Nanobody mutations at a helical patch on CmtR

The binder covered a mostly helical patch of the bacterial HTH-type transcriptional regulator CmtR, where charged side chains lay beside small and nonpolar ones. It was a nanobody (VHH) that met this surface with all three CDR loops. All structures and binding outcomes here were predicted, and none was measured.

Target sequence: MANQSIPLDRIFQALSDPTRRAVVERLTLGPASVSELARPFSMALPSFSQHLSVLEESGLVVSRKTGRVRTYALETETLAGAQDWLQLQRDKWTRRLDQLDNYLWQMKET

Starting binder: QVQLQESGGGLVQAGGSLRLSCAASGHAISLYFVGWFRQAPGKEREFVGAITATEGFTSYADSVKDRFTISRDNAKNTVYLEMNNLKPEDTAVYYCAAIKLFGLISHDPSGWDYWGQGTQVTVSS

Numbering runs sequentially along each chain and follows no antibody scheme. Mutations are always in the binder. Each trial was made on and compared with the best design so far, called the reference, which at first was the starting binder.

Trial 1. F57Y added a hydroxyl to Phe57 in CDR2, which packed against the target's Glu25, Arg26 and Pro40. With the mutation in place, the binder was predicted to bind about as before, and the reference stayed. Tyr57 kept Glu25 and Arg26 and traded Pro40 for Leu29, while the binder's Lys100 gained a hydrogen bond to the target's Gln87. The ring probably did much the same job with or without the hydroxyl.

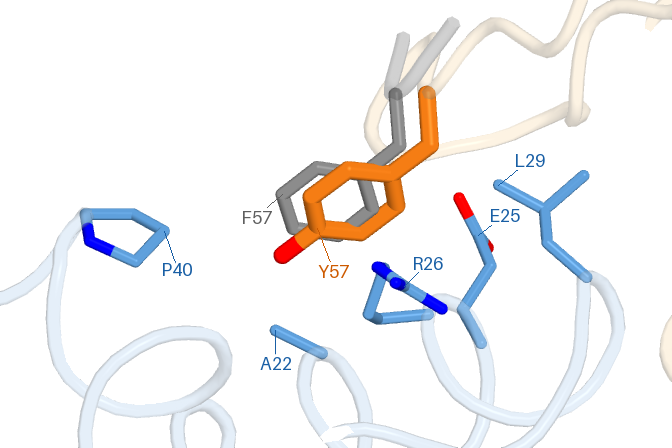
F57Y near the target's Glu25, Arg26, Leu29 and Pro40, with the old side chain gray, the new one orange and target residues blue. These views use one predicted model apiece and draw its polar contacts as dashes; a bond that most other predictions lack is treated as absent in the text.

Trial 2. T52A/S59Y changed two CDR2 residues. Thr52 hydrogen-bonded to the target's Glu25 and packed on Glu25 and Leu29, and Ser59 also touched Leu29. This binder was a far weaker predicted hit than the reference and was dropped. It could not be placed on the target with confidence. Alanine has no hydroxyl to offer Glu25, and tyrosine may have crowded Leu29, but the two effects could not be separated.

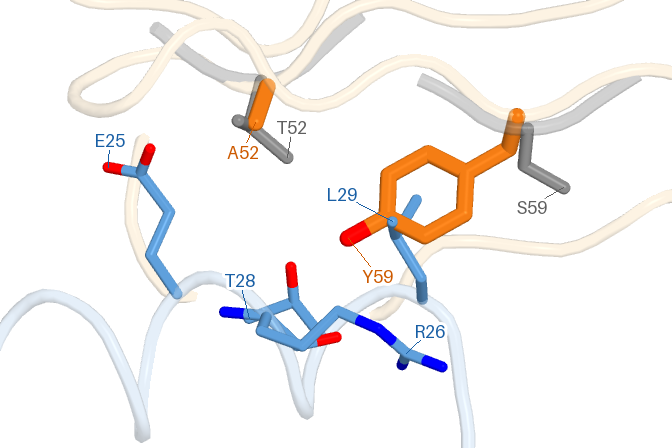
T52A/S59Y laid onto the earlier design's pose, with the target's Glu25, Arg26, Thr28 and Leu29.

Trial 3. F102Y/I105K altered CDR3. Phe102 lay against the target's Val24, Glu25 and Leu79, while Ile105 packed on Thr28 and Leu29 and made a backbone-to-backbone hydrogen bond with Thr28. The variant's predicted binding fell short of the reference, and it was set aside. Tyr102 touched only Thr28, Lys105 had no stable contact, and the binder's Thr54 lost its side-chain hydrogen bond to Glu25. Either mutation could have unsettled the loop by bringing a polar group to a largely nonpolar contact.

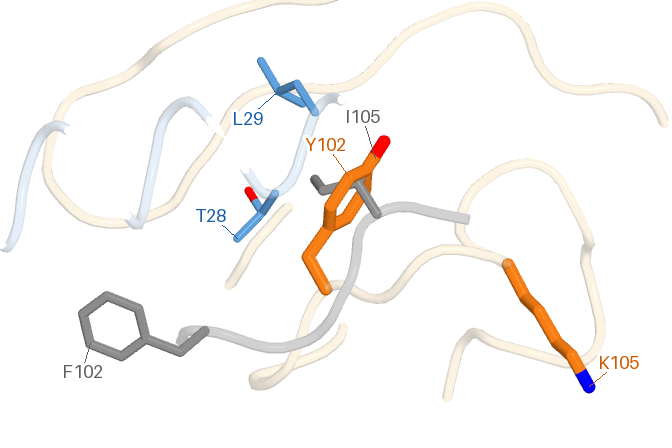
F102Y/I105K with the target's Thr28 and Leu29, the old binder laid onto the new pose.

Trial 4. G103A added a methyl group to Gly103 in CDR3, which only grazed the target's Thr28. In the prediction the mutant looked like a wash, so the reference was unchanged. Ala103 brushed Thr28 and Gln83, and the binder's Leu104 gained packing on Thr28. The position apparently had room for a methyl but little for it to touch.

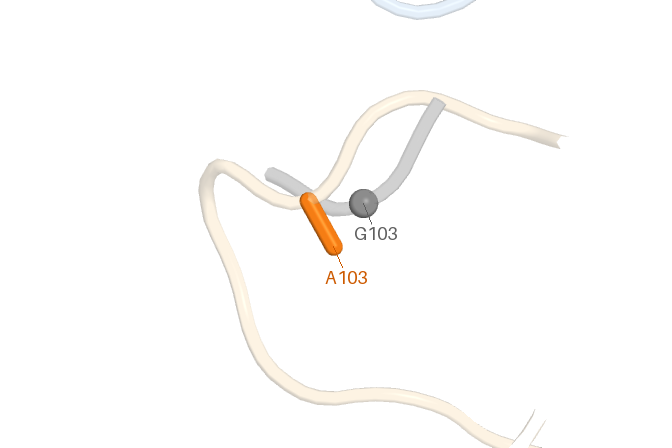
G103A in close-up, with no target residue near enough to be drawn.

Trial 5. E55G removed the side chain of Glu55 in CDR2, which packed on the target's Ala22 and Glu25 and hydrogen-bonded to Glu25 through its backbone. Once it was introduced, the binder became a much weaker predicted binder and was not kept. No reliable binding pose emerged. Glycine can still donate a backbone hydrogen bond, so lost packing or a floppier loop was the likelier cause.

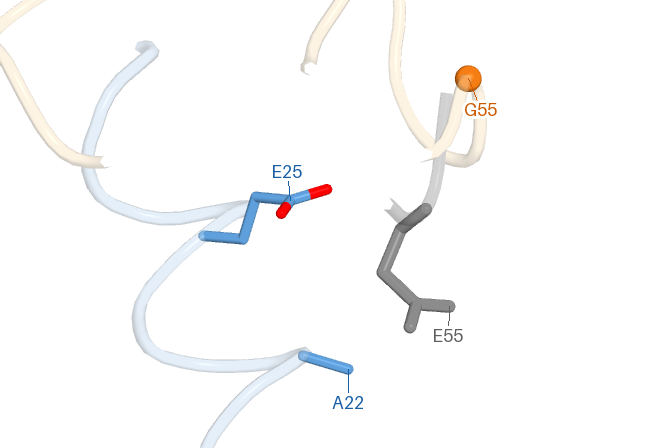
E55G laid onto the earlier design's pose, beside the target's Ala22 and Glu25.

Trial 6. I105F put an aromatic ring in place of Ile105, which sat on the target's Thr28 and Leu29 and shared a backbone hydrogen bond with Thr28. The binder was predicted to hold the target more loosely, and the reference stood. Phe105 still touched both residues, but the hydrogen bond was gone, and the binder's Phe102 came off Glu25. The ring may have been too bulky to let the two backbones meet.

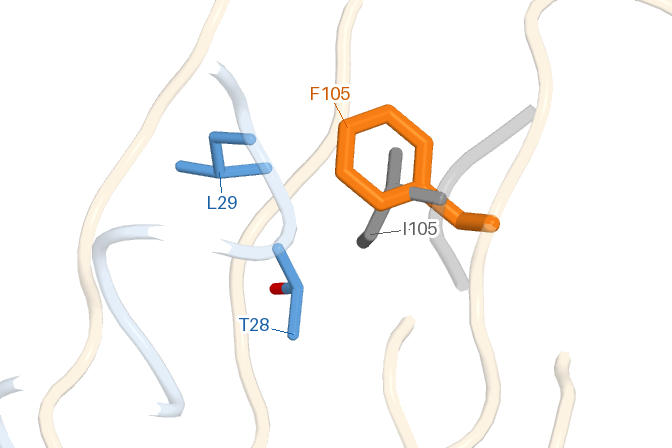
I105F with the target's Thr28 and Leu29, the old binder laid onto the new pose.

Trial 7. I105H replaced the same isoleucine, over the target's Thr28 and Leu29, with a smaller, more polar ring. The result was a weaker predicted hit than the reference and was discarded. His105 touched only Leu29, the backbone bond to Thr28 was lost, and the binder's Phe102 left Val24 and Glu25. Two rings of different polarity had now broken the same bond, which suggested a problem of shape.

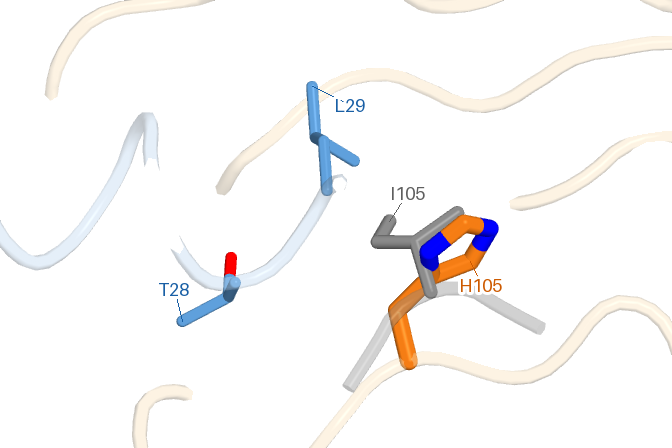
I105H beside the target's Thr28 and Leu29.

Trial 8. E55F exchanged the acidic Glu55, which lay on the target's Ala22 and Glu25, for an aromatic residue. The variant's predicted binding outperformed the reference, and it became the new reference. Phe55 kept the earlier packing and the backbone bond to Glu25, and also reached Arg21. In CDR3, Phe102 left the target's Val24 and Glu25 and gained Gln83, while Leu104 picked up Thr28 and Leu74. The broad ring probably covered more of the helix, including the aliphatic part of Arg21, and the swap also removed a negative charge near Glu25.

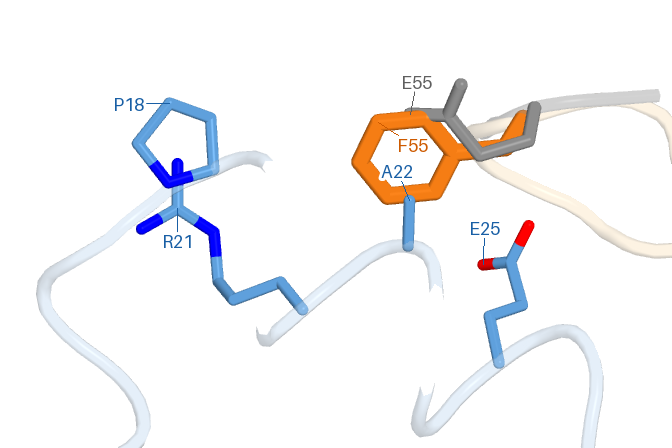
E55F with the target's Pro18, Arg21, Ala22 and Glu25.

Trial 9. F33L/T52I changed Phe33 in CDR1, which rested on the target's Thr28, and Thr52, which bonded to Glu25 and packed on Glu25 and Leu29. The mutant looked like a large step backward in the prediction and was rejected. It had no trustworthy pose. Isoleucine is branched like threonine but lacks the hydroxyl, so the bond to Glu25 was a plausible loss, as in trial 2. Removing the Phe33 ring could also have been responsible.

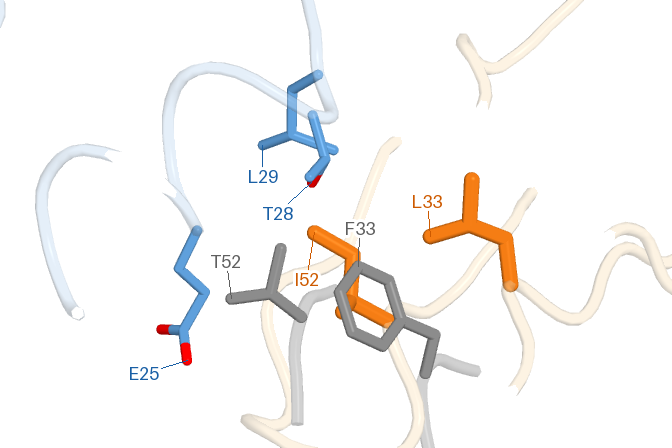
F33L/T52I with the target's Glu25, Thr28 and Leu29.

Trial 10. A53V/F55V enlarged Ala53, which had only marginal contact with the target's Glu25, and shrank Phe55, which spanned Arg21, Ala22 and Glu25. With both introduced, the binder was expected to be far weaker, and neither was kept. Val53 remained marginal. Val55 retained its backbone bond but packed only on Ala22. The binder's Thr52 lost Leu29, Phe57 shifted from Ala22 to Leu29, and Phe102 lost Gln83. Valine was probably too short at 55, though a cost from Val53 could not be excluded.

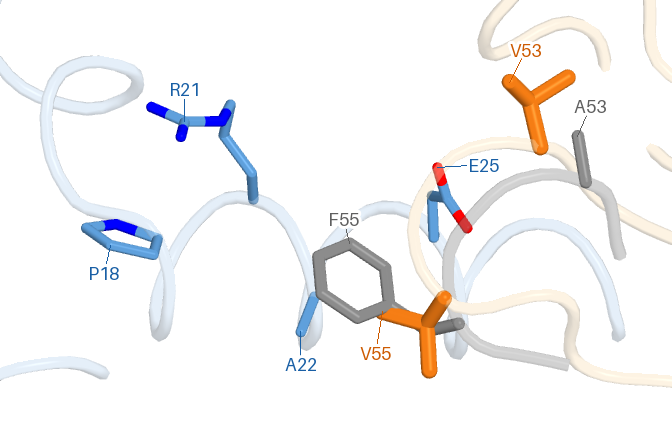
A53V/F55V with the target's Pro18, Arg21, Ala22 and Glu25.

Trial 11. T54G removed the side chain of Thr54 in CDR2, a residue that hydrogen-bonded to the target's Glu25 through both backbone and hydroxyl. The binder was predicted to bind much more loosely, and the reference held. Gly54 kept only the backbone bond, and the binder's Phe102 lost Gln83. The hydroxyl likely helped to hold the Glu25 carboxylate, and glycine may also have loosened the turn.

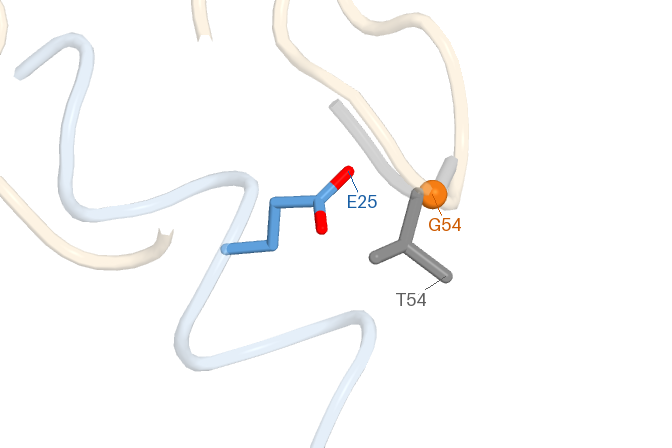
T54G beside the target's Glu25.

Trial 12. S59K/I105N changed two residues that packed on the target's Leu29, of which Ile105 also made the backbone bond to Thr28. This binder was a much weaker predicted hit than the reference and went no further. Lys59 stayed on Leu29 and added a hydrogen bond to its backbone. Asn105, however, made no lasting contact, and the binder's Leu104 lost Thr28 and Leu74. The losses clustered in CDR3, which pointed toward the polar asparagine without proving it.

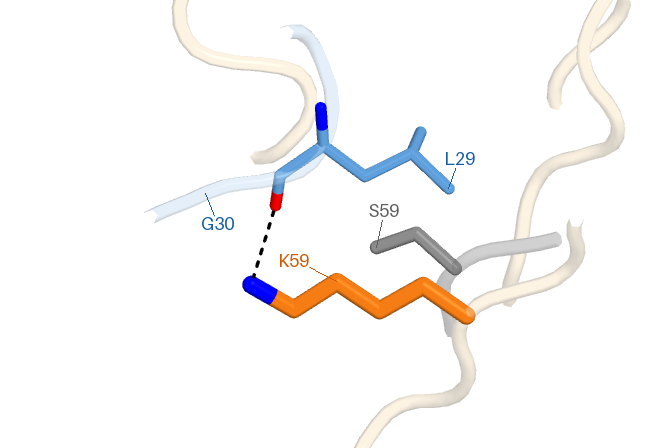
S59K with the target's Leu29 and Gly30.

Trial 13. T58D/I105Y changed Thr58 in CDR2, which just brushed the target's Leu29, and Ile105, which packed on Leu29 and bonded to Thr28. Predicted binding fell far below the reference, and the pair was dropped. Asp58 stayed peripheral. Tyr105 packed on Thr28 and Leu29 without the backbone bond, the binder's Leu104 lost Thr28 and Leu74, and Phe102 lost Gln83. This resembled the other rings at 105, although the added charge at 58 may have contributed.

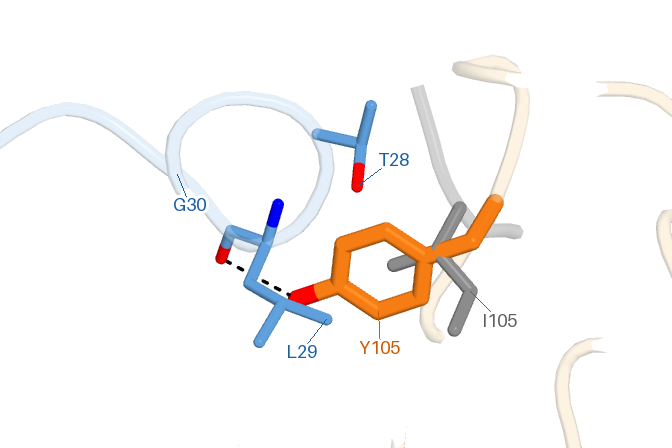
I105Y with the target's Thr28, Leu29 and Gly30.

Trial 14. T54I/F55E replaced Thr54, twice hydrogen-bonded to the target's Glu25, and returned Phe55, which covered Arg21, Ala22 and Glu25, to glutamate. The mutant looked like a step backward in the prediction and was not retained. Both positions kept their backbone bonds to Glu25, but the hydroxyl bond and the Arg21 contact disappeared. The binder's Phe102 slid back from Gln83 to Val24 and Glu25, and Leu104 lost Leu74. Undoing E55F could account for the decline, so the separate cost of Ile54 was unclear.

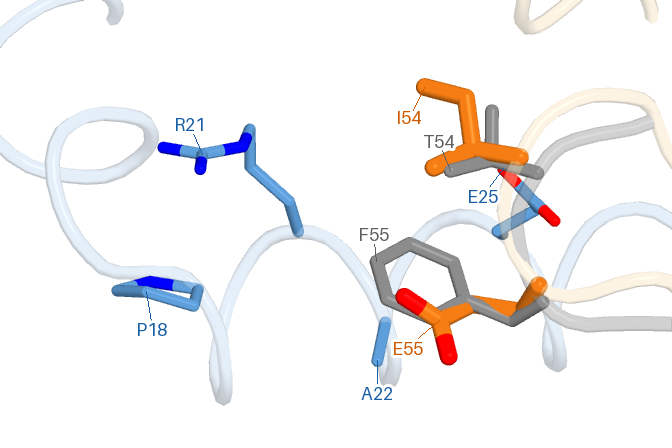
T54I/F55E with the target's Pro18, Arg21, Ala22 and Glu25.

Trial 15. S59T/I105L made conservative changes to Ser59 and Ile105, both packed on the target's Leu29, with Ile105 also bonded to the Thr28 backbone. Once they were introduced, the binder became a tighter predicted binder, and both mutations entered the reference. Thr59 and Leu105 made the same contacts as the residues they replaced, so the contacts did not explain the gain. An extra methyl at 59 or the shifted branch at 105 may have fitted Leu29 more snugly, but neither was tested alone.

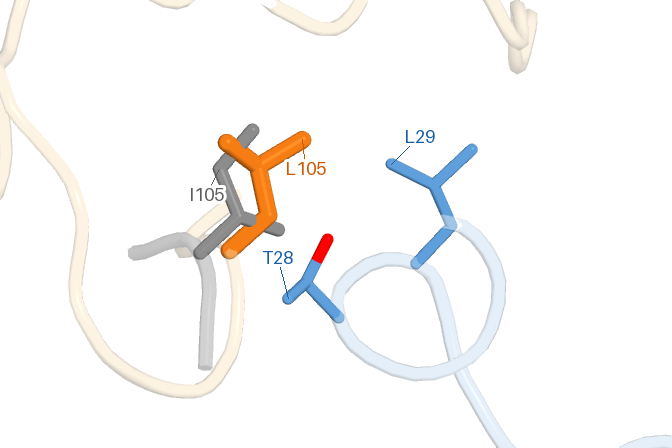
I105L beside the target's Thr28 and Leu29.

Trial 16. F57L took the ring from Phe57, which now lay across the target's Ala22, Glu25 and Arg26. The binder was predicted to bind far more loosely, and the mutation was discarded. Leu57 reached only Arg26. Since tyrosine had been tolerated, the position seemed to need the breadth of an aromatic ring more than hydrophobicity alone.

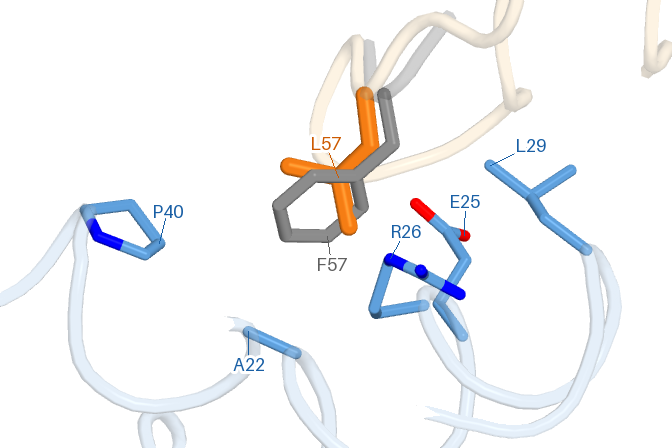
F57L with the target's Ala22, Glu25, Arg26, Leu29 and Pro40.

Trial 17. F55D/L105I put a short acid in place of Phe55, which covered the target's Arg21, Ala22 and Glu25, and restored isoleucine at 105, where leucine touched Leu29 and bonded to Thr28. This was a far weaker predicted hit than the reference, which was kept. Asp55 held its backbone bond but packed only on Ala22, with its charge close to that of Glu25. Ile105 kept its bond and packed on Thr28 and Leu29. The binder's Phe102 moved from Gln83 to Val24 and Glu25, and Leu104 lost Thr28. Repulsion and lost packing at 55 were the likeliest causes, though the reversion may have added to them.

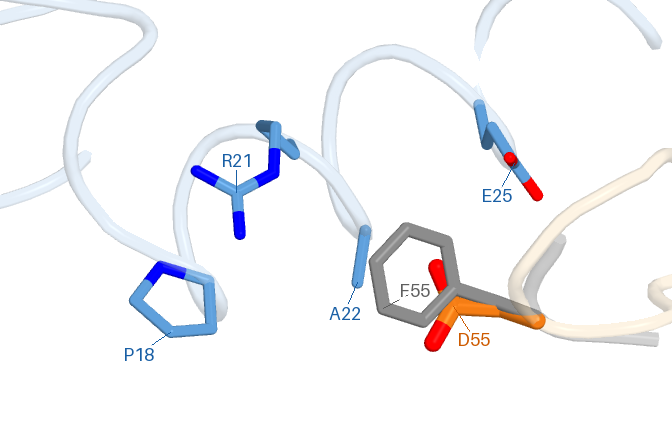
F55D with the target's Pro18, Arg21, Ala22 and Glu25.

Trial 18. F55L substituted an aliphatic side chain for the ring that spanned the target's Arg21, Ala22 and Glu25. The variant's predicted binding trailed the reference by a wide margin, and it was not kept. Leu55 retained Ala22, Glu25 and the backbone bond but missed Arg21, and the binder's Phe33 lost Glu25. Being nonpolar was evidently not enough, and the ring's shape and reach probably mattered.

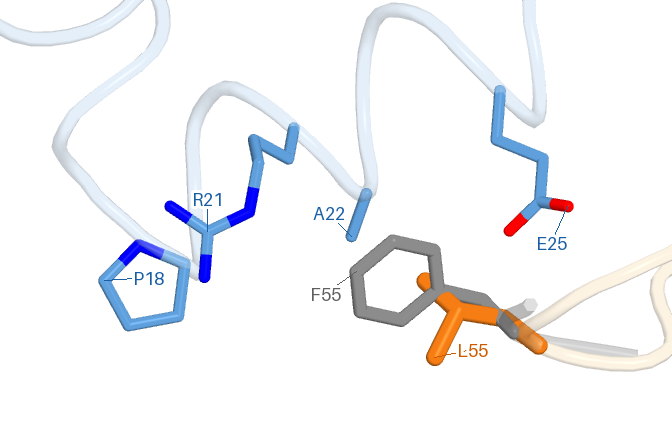
F55L with the target's Pro18, Arg21, Ala22 and Glu25.

The best design overall came from trial 15 and carried E55F/S59T/I105L. It had a confidently modelled interface and was predicted to bind far better than the starting binder.

Final binder: QVQLQESGGGLVQAGGSLRLSCAASGHAISLYFVGWFRQAPGKEREFVGAITATFGFTTYADSVKDRFTISRDNAKNTVYLEMNNLKPEDTAVYYCAAIKLFGLLSHDPSGWDYWGQGTQVTVSS

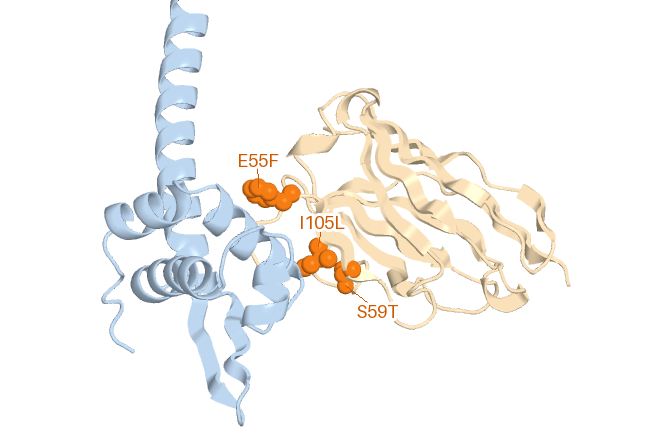
The whole final complex, with the target pale blue, the binder pale orange and the side chains that differ from the start as orange spheres.

The predictions favored a binder built around the target's Glu25, with hydrogen bonds from the Thr52 and Thr54 hydroxyls and the backbones of 54 and 55. They also favored aromatic rings over that helix: phenylalanine at 55, reaching the target's Arg21 and Ala22, and phenylalanine or tyrosine at 57, against Arg26. Over the target's Thr28 and Leu29, they preferred a branched aliphatic residue at 105 that preserved the backbone bond to Thr28, and the best combination tried was Leu105 with Thr59. The binder's Phe33, Phe102 and Leu104 completed the interface but were never mutated alone.

The predictions argued against glycine at 54 or 55, leucine at 55 or 57, and rings at 105. They also disfavored variants that lost the Thr52 hydroxyl, put valine or aspartate at 55, or put lysine or asparagine at 105, although those changes were only seen in pairs.